# A nanobody against the helical face of glutaredoxin

The nanobody covered a mostly helical surface of an Enterobacteriaceae glutaredoxin, where exposed methionine and leucine side chains lay between basic residues, bordered by a strand and loops. All structures and binding outcomes described here were computed, and none was measured experimentally.

Target sequence: MKLYIYDHCPYCLKARMIFGLKNIPVELHVLLNDDAETPTRMVGQKQVPILQKDDSRYMPESMDIVHYVDKLDGKPLLTGKRSPCH

Starting binder: DVQLVESGGGLVQPGGSLRLSCAASGFTHGINSMGWFRQAPGKEREFIGLIMLFLGMKYYAVSEKGRFTISRDNSKNTLYLQMNSLRPEDTAVYYCAATSVSRSSGTQENWFKYWGQGTLVTVSS

Folding the sequences together gives this model.
């Protein structure tokens, strides 16, 4: 799987977190911060993180990526779909 | 060098509460998240929850079901774990952990690089 990110992207840290917690390797692709063309071609808007799944389909939205990866081994760990704690 | 020291473990009765502390020292600007793990005898290490230091966002494992709360005191560089409604199955060594995520491409296998030595929590009558 490939994860497309910008440098200094807080939402990208959420997506990277779940790969680390699940010990699942991911190929990181750092886009230039002014590159709007690549994300727009992938998901229709300037938005990162973007996960490219093994079937080559793209998934935007950091929390959707977290949920998808968390479920890959059938052993979900997290309830953080909403603002978790205050 | 980064050091994490847990405290507050001990013997507690079922239904009781306990607050664990993790004193962090030697930190640089590179630490992004801190969290709590536990390991019961004969079991794999289990994720409890974490806090992202810059964003303040918190994530909890499904298994704790809202009994545990992570907080921190920025002025003291201390992470807390408040545990309520304790059960005998919560008996474990509790570990504080921290991560310094590299910006280079690669794997996430070393997400939590820094670990405390652990503090034992025993929940028993």
């Amino acid at each position: 799987m490939k994860l497309y990110i910008y440098d200094h992207c807080p939402y990208c840290l959420k997506a990277r977190m779940i790969f680390g917690l699940k010990n699942i390797p991911v190929e990181l692709h750092v886009l230039l911060n002014d590159d709007a063309e690549t994300p727009t071609r992938m998901v229709g808007q300037k938005q990162v993180p973007i996960l490219q799944k093994d079937d080559s389909r793209y998934m935007p939205e950091s929390m959707d990526i977290v949920h998808y990866v968390d479920k890959l081994d059938g052993k979900p760990l997290l309830t953080g779909k909403r603002s978790p704690c205050h | 060098d980064v050091q994490l020291v847990e405290s507050g473990g001990g013997l507690v009765q079922p239904g009781g509460s306990l607050r664990l502390s993790c004193a962090a020292s030697g930190f640089t600007h590179g630490i992004n998240s801190m969290g709590w793990f536990r390991q019961a005898p004969g079991k794999e290490r289990e994720f409890i929850g974490l806090i992202m230091l810059f964003l303040g966002m918190k994530y909890y494992a499904v298994s704790e079901k809202g009994r545990f709360t992570i907080s921190r005191d920025n002025s003291k560089n201390t992470l807390y774990l408040q545990m309520n409604s304790l059960r005998p199955e919560d008996t474990a060594v509790y570990y504080c952990a921290a991560t310094s995520v590299s910006r280079s491409s690669g794997t996430q296998e070393n997400w939590f690089k820094y670990w405390g030595q652990g503090t034992l929590v025993t929940v028993s009558s």

Numbering is sequential along each chain and follows no antibody scheme. Each variant was built on and compared with the template, meaning the best design at that point.

## CDR3 and its CDR2 neighbours

The binder with Trp111→Lys was predicted to be a far weaker hit than the template. In CDR3, the tryptophan had rested against target Leu13, Arg16, Met17 and Gly20, whereas the variant could not be placed reliably. A flexible, charged chain was probably a poor substitute for a broad ring on this largely nonpolar patch.

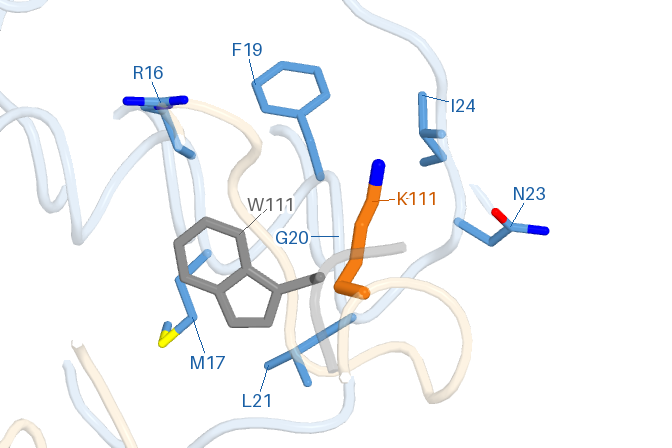
Trp111→Lys overlaid on the template pose near target Arg16, Met17 and Gly20, with the old side chain gray, the new one orange and target residues blue. Each close-up shows one of several predicted models, with close polar atoms joined by dashes; the text goes by what most predictions agree on, which may be fewer bonds.

For Leu50→Phe with Arg103→Pro, the computed result was much weaker binding. Binder Leu50 in CDR2 had touched target Met17, and Arg103 in CDR3 had formed a salt bridge with target Asp7. No dependable complex emerged. The ring may have crowded the interface or the proline distorted the loop, but the effects could not be separated.

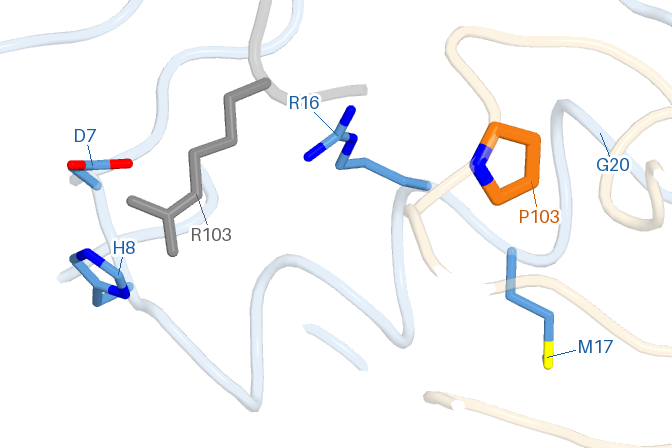
Arg103→Pro overlaid on the template pose, with target Asp7, His8 and Arg16.

With Ser105→Arg on the binder, predicted affinity fell far below the template's. This CDR3 serine had only grazed target Leu28, and the variant's position was uncertain. So slight a contact did not explain so large a loss.

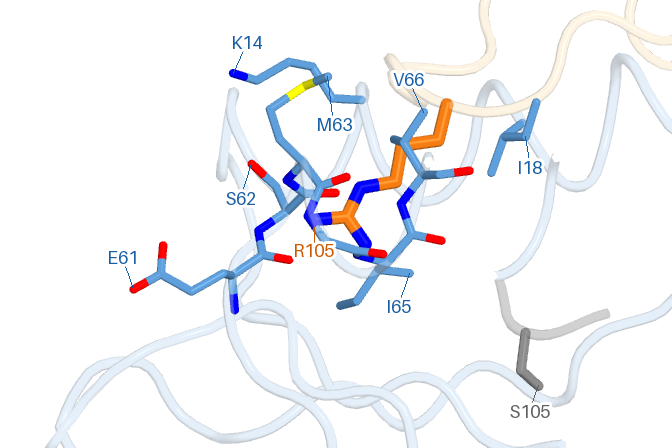
Ser105→Arg overlaid on the template pose, with target Lys14, Glu61 and Met63.

In the presence of Tyr59→Arg and Arg103→Lys, modelled binding appeared greatly diminished. Binder Tyr59 in CDR2 had lain against target Lys14 and Met17, while binder Arg103 had paired with target Asp7. The variant found no convincing pose. Lysine preserved the charge at 103, so a new positive charge beside target Lys14 seemed the likelier cause, although neither substitution was tested alone.

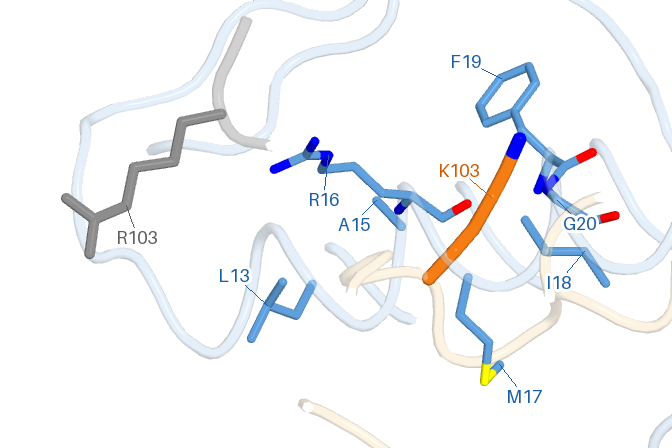
Arg103→Lys overlaid on the template pose, with target Leu13, Arg16 and Met17.

Carrying Ser102→Phe, the binder was severely impaired in predicted binding. This CDR3 serine had hydrogen-bonded to target Arg16 through its backbone, and the variant gave no trustworthy arrangement. Phenylalanine has the same backbone groups, so its bulk may have kept the loop from presenting them.

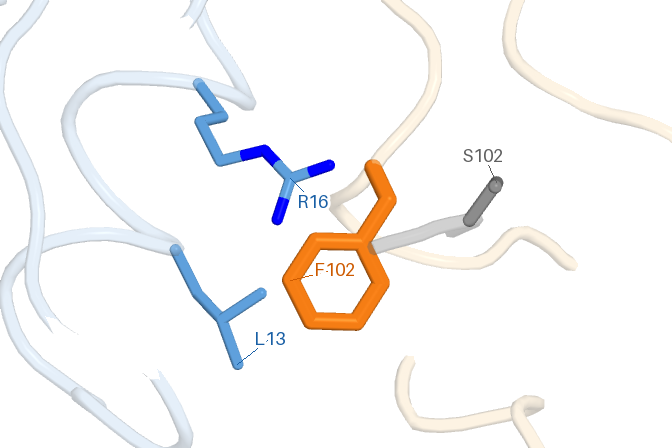
Ser102→Phe overlaid on the template pose, with target Leu13 and Arg16.

## CDR2 and CDR3 around target Met17

With Tyr59→Phe, the binder was predicted to hold the target more firmly, and this variant became the template. The tyrosine had contacted target Lys14 and Met17, whereas the phenylalanine lay against Met17, Met63 and Leu78. Binder Leu55 also gained contact with target Lys14. Removing the hydroxyl probably let the ring settle among more hydrophobic neighbours.

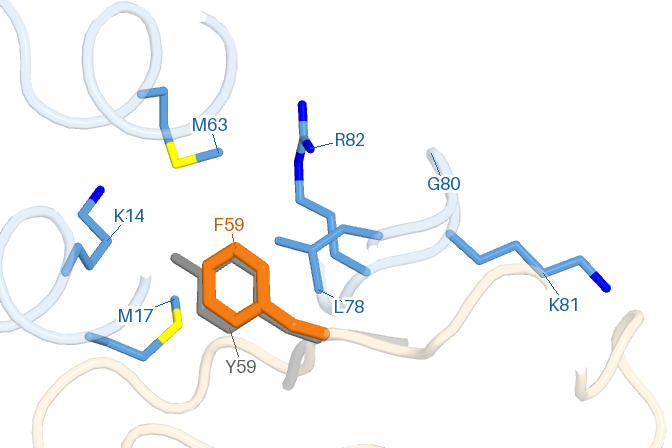
Tyr59→Phe with target Lys14, Met17, Met63 and Leu78.

The binder with Leu55→Val and Trp111→Ser was a far weaker predicted hit than the new template. Leu55 in CDR2 had covered target Pro10, Tyr11 and Lys14, and binder Trp111 had spanned the target helix from Leu13 to Gly20. The variant had no reliable placement. Both substitutions removed nonpolar surface, and either could have been responsible.

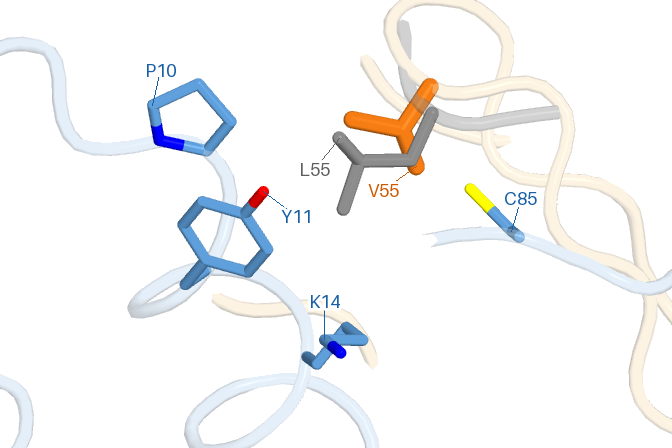
Leu55→Val overlaid on the template pose, with target Pro10, Tyr11 and Lys14.

For Phe59→Gln, computed binding was much weaker, with no credible pose. The binder's ring had sat among target Met17, Met63 and Leu78. Those side chains offer an amide few hydrogen-bonding partners, which probably made glutamine costly to bury.

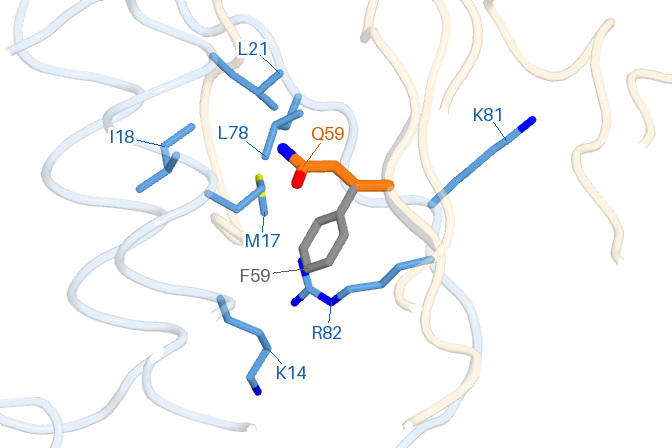
Phe59→Gln overlaid on the template pose, with target Lys14, Met17 and Leu78.

After Asn110→Trp in CDR3, expected affinity dropped steeply relative to the template. The asparagine had merely brushed target Gly20 and Asn23, and the variant's binding mode was unresolved. Those contacts offered little explanation, though the loop may have lacked room for an indole.

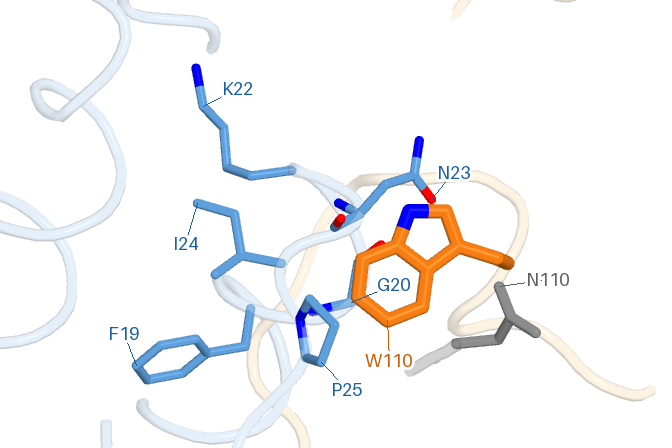
Asn110→Trp overlaid on the template pose, with target Gly20, Asn23 and Pro25.

In the presence of Phe59→Met and Gln108→Phe, predicted binding appeared sharply reduced. In the template, Gln108 of CDR3 had hydrogen-bonded to the side chain and backbone of target Arg16, leaned on Arg16 and Leu28, and made a backbone-to-backbone bond with Val26. The variant could not be positioned with confidence. Phenylalanine cannot supply an amide's hydrogen bonds, and methionine removed the ring facing target Met17, Met63 and Leu78, so both may have contributed.

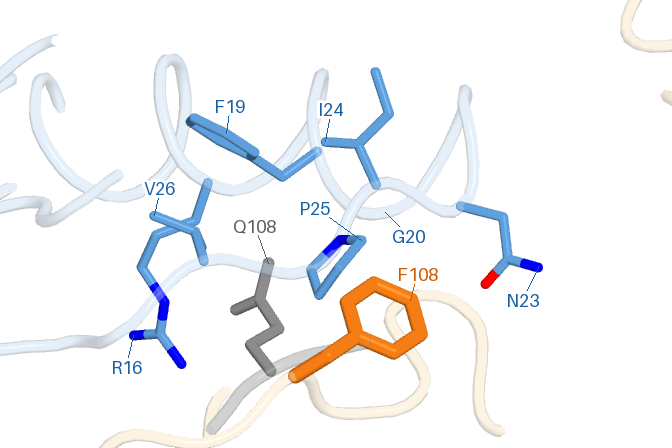
Gln108→Phe with target Arg16, Phe19 and Val26.

Carrying Phe59→Leu and Trp111→Met, the binder was heavily impaired in modelled binding and had no well-defined pose. Both rings had contacted target Met17 and its surroundings. Since both replacements were nonpolar, hydrophobicity alone seemed insufficient, and at least one site probably needed an aromatic side chain's size and flatness.

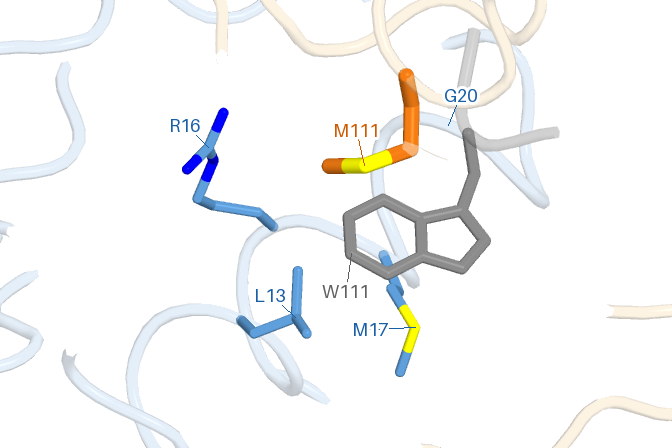
Trp111→Met with target Leu13, Arg16, Met17 and Gly20.

With Met52→Glu and Gln108→Tyr, the binder was computed to hold the target far less firmly. Met52 in CDR2 had rested on target Leu13 and Met17, while binder Gln108 had bonded to target Arg16 and Val26. No reliable complex was obtained. Burying a carboxylate and replacing the amide with a bulky ring were both plausible causes.

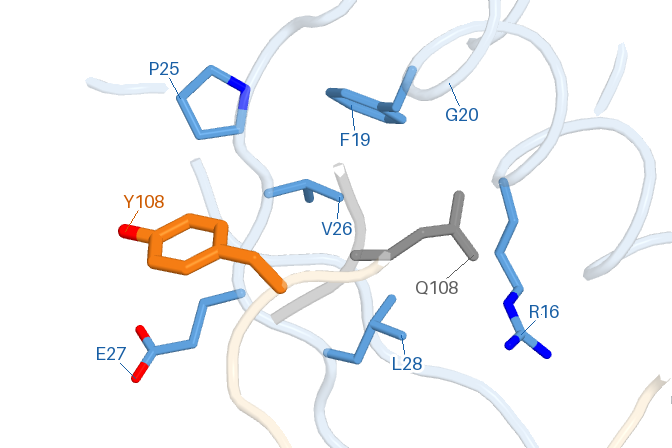
Gln108→Tyr with target Arg16, Val26 and Leu28.

## The rim at the target's strand and the start of its helix

The binder with Leu50→Ala and Gly106→Pro ranked as a much weaker predicted hit, and its placement was doubtful. Binder Leu50 had contacted target Met17 and Leu21, and Gly106 in CDR3 had shared a backbone hydrogen bond with target Leu28. Alanine may have left a cavity, while proline, which is rigid and lacks a backbone NH, may have disrupted pairing with the strand.

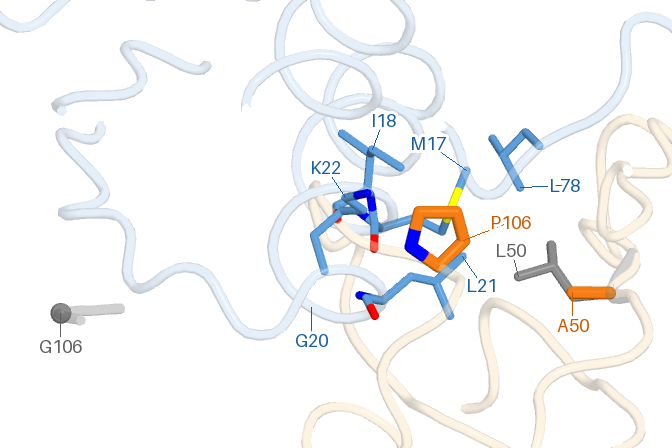
Gly106→Pro and Leu50→Ala overlaid on the template pose, with target Met17, Leu21 and Leu78.

For Leu55→Trp with Arg103→Lys, the computed result was tighter binding, and both substitutions were carried forward. The leucine had touched target Pro10, Tyr11 and Lys14, whereas the tryptophan lay against Tyr11. Binder Arg103 had by then only skimmed target Asp7 and His8, and the lysine made no consistent contact. Binder Met57 also lost its packing against target Cys85. Aromatic contact with target Tyr11 may have helped, but neither substitution could be credited alone.

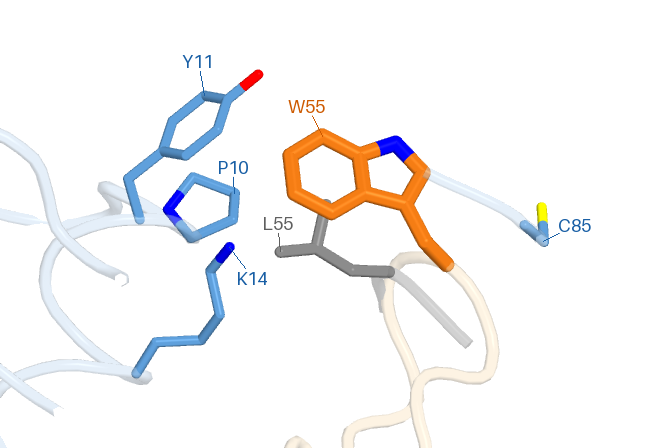
Leu55→Trp with target Pro10, Tyr11, Lys14 and Cys85.

With Met57→Glu in CDR2, predicted affinity rose far above the template's, and the substitution was kept. The methionine had made only glancing contact with target Lys14, Met63 and Cys85. The glutamate lay along Lys14 and formed a salt bridge with it. This charge pairing apparently outweighed the loss of the hydrogen bond from binder Gln108 to the backbone of target Arg16.

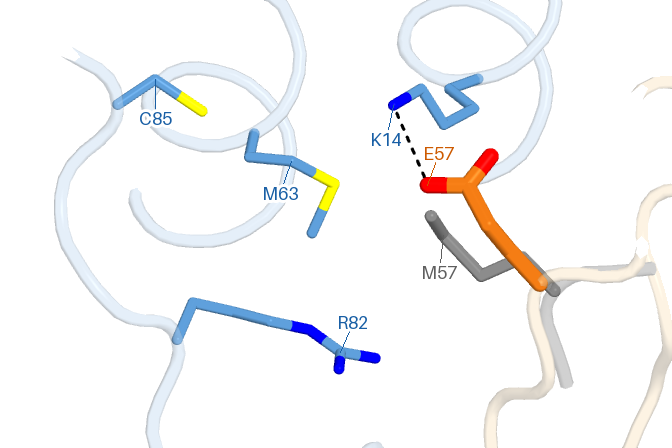
Met57→Glu with target Lys14, Met63, Arg82 and Cys85.

In the presence of Gly106→Glu, modelled binding appeared diminished, so the template was retained. The glycine's backbone bond with target Leu28 gave way to marginal contact with Arg16 and Leu28. Binder Ser104 and Gln108 lost hydrogen bonds to target Arg16, and Gln108 also lost its backbone pairing with target Val26. In exchange, binder Ser104 touched target Val30, and the backbone of binder Asn110 bonded to target Asn23. The loop seemed to have shifted out of a conformation that glycine adopted more easily.

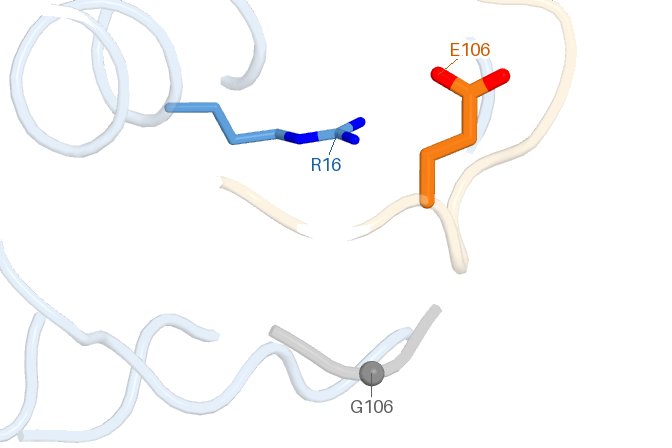
Gly106→Glu near target Arg16, with the template overlaid on the variant's pose.

## The interface as a whole

The best design combined Leu55→Trp, Met57→Glu, Tyr59→Phe and Arg103→Lys. It was predicted to bind far better than the starting binder, with a confidently modelled interface.

Final binder: DVQLVESGGGLVQPGGSLRLSCAASGFTHGINSMGWFRQAPGKEREFIGLIMLFWGEKFYAVSEKGRFTISRDNSKNTLYLQMNSLRPEDTAVYYCAATSVSKSSGTQENWFKYWGQGTLVTVSS

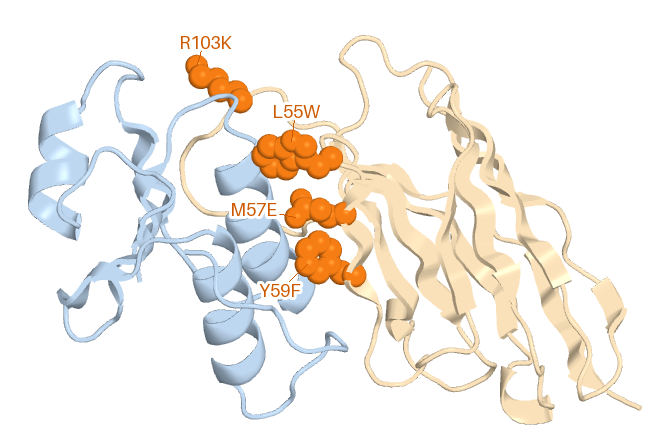
The whole final complex, with the target pale blue, the binder pale orange and the side chains that differ from the start as orange spheres.

The predictions favored a hydrophobic centre over target Leu13, Met17 and Leu21, built from binder Phe59 and Trp111 and supported by Leu50 and Met52. At the rim, they favored glutamate at binder position 57 opposite target Lys14. They also favored tryptophan at 55 against target Pro10 and Tyr11, although it was introduced only alongside binder Lys103. In CDR3, the preferred arrangement had Gly106 and Gln108 pairing with the target backbone, and Ser104 and Gln108 bonding to target Arg16. The binder's framework residues Tyr60 and Val62, which were never varied, added backbone bonds to target Thr79 and Leu77.

The predictions went against variants that gave up the rings at binder positions 59 or 111, put charge into the nonpolar centre, or replaced Gly106 or Gln108, though several of those changes were tested only in pairs. They also favored keeping small polar residues at binder positions 102, 105 and 110, where each bulky replacement tried brought a large loss in predicted binding.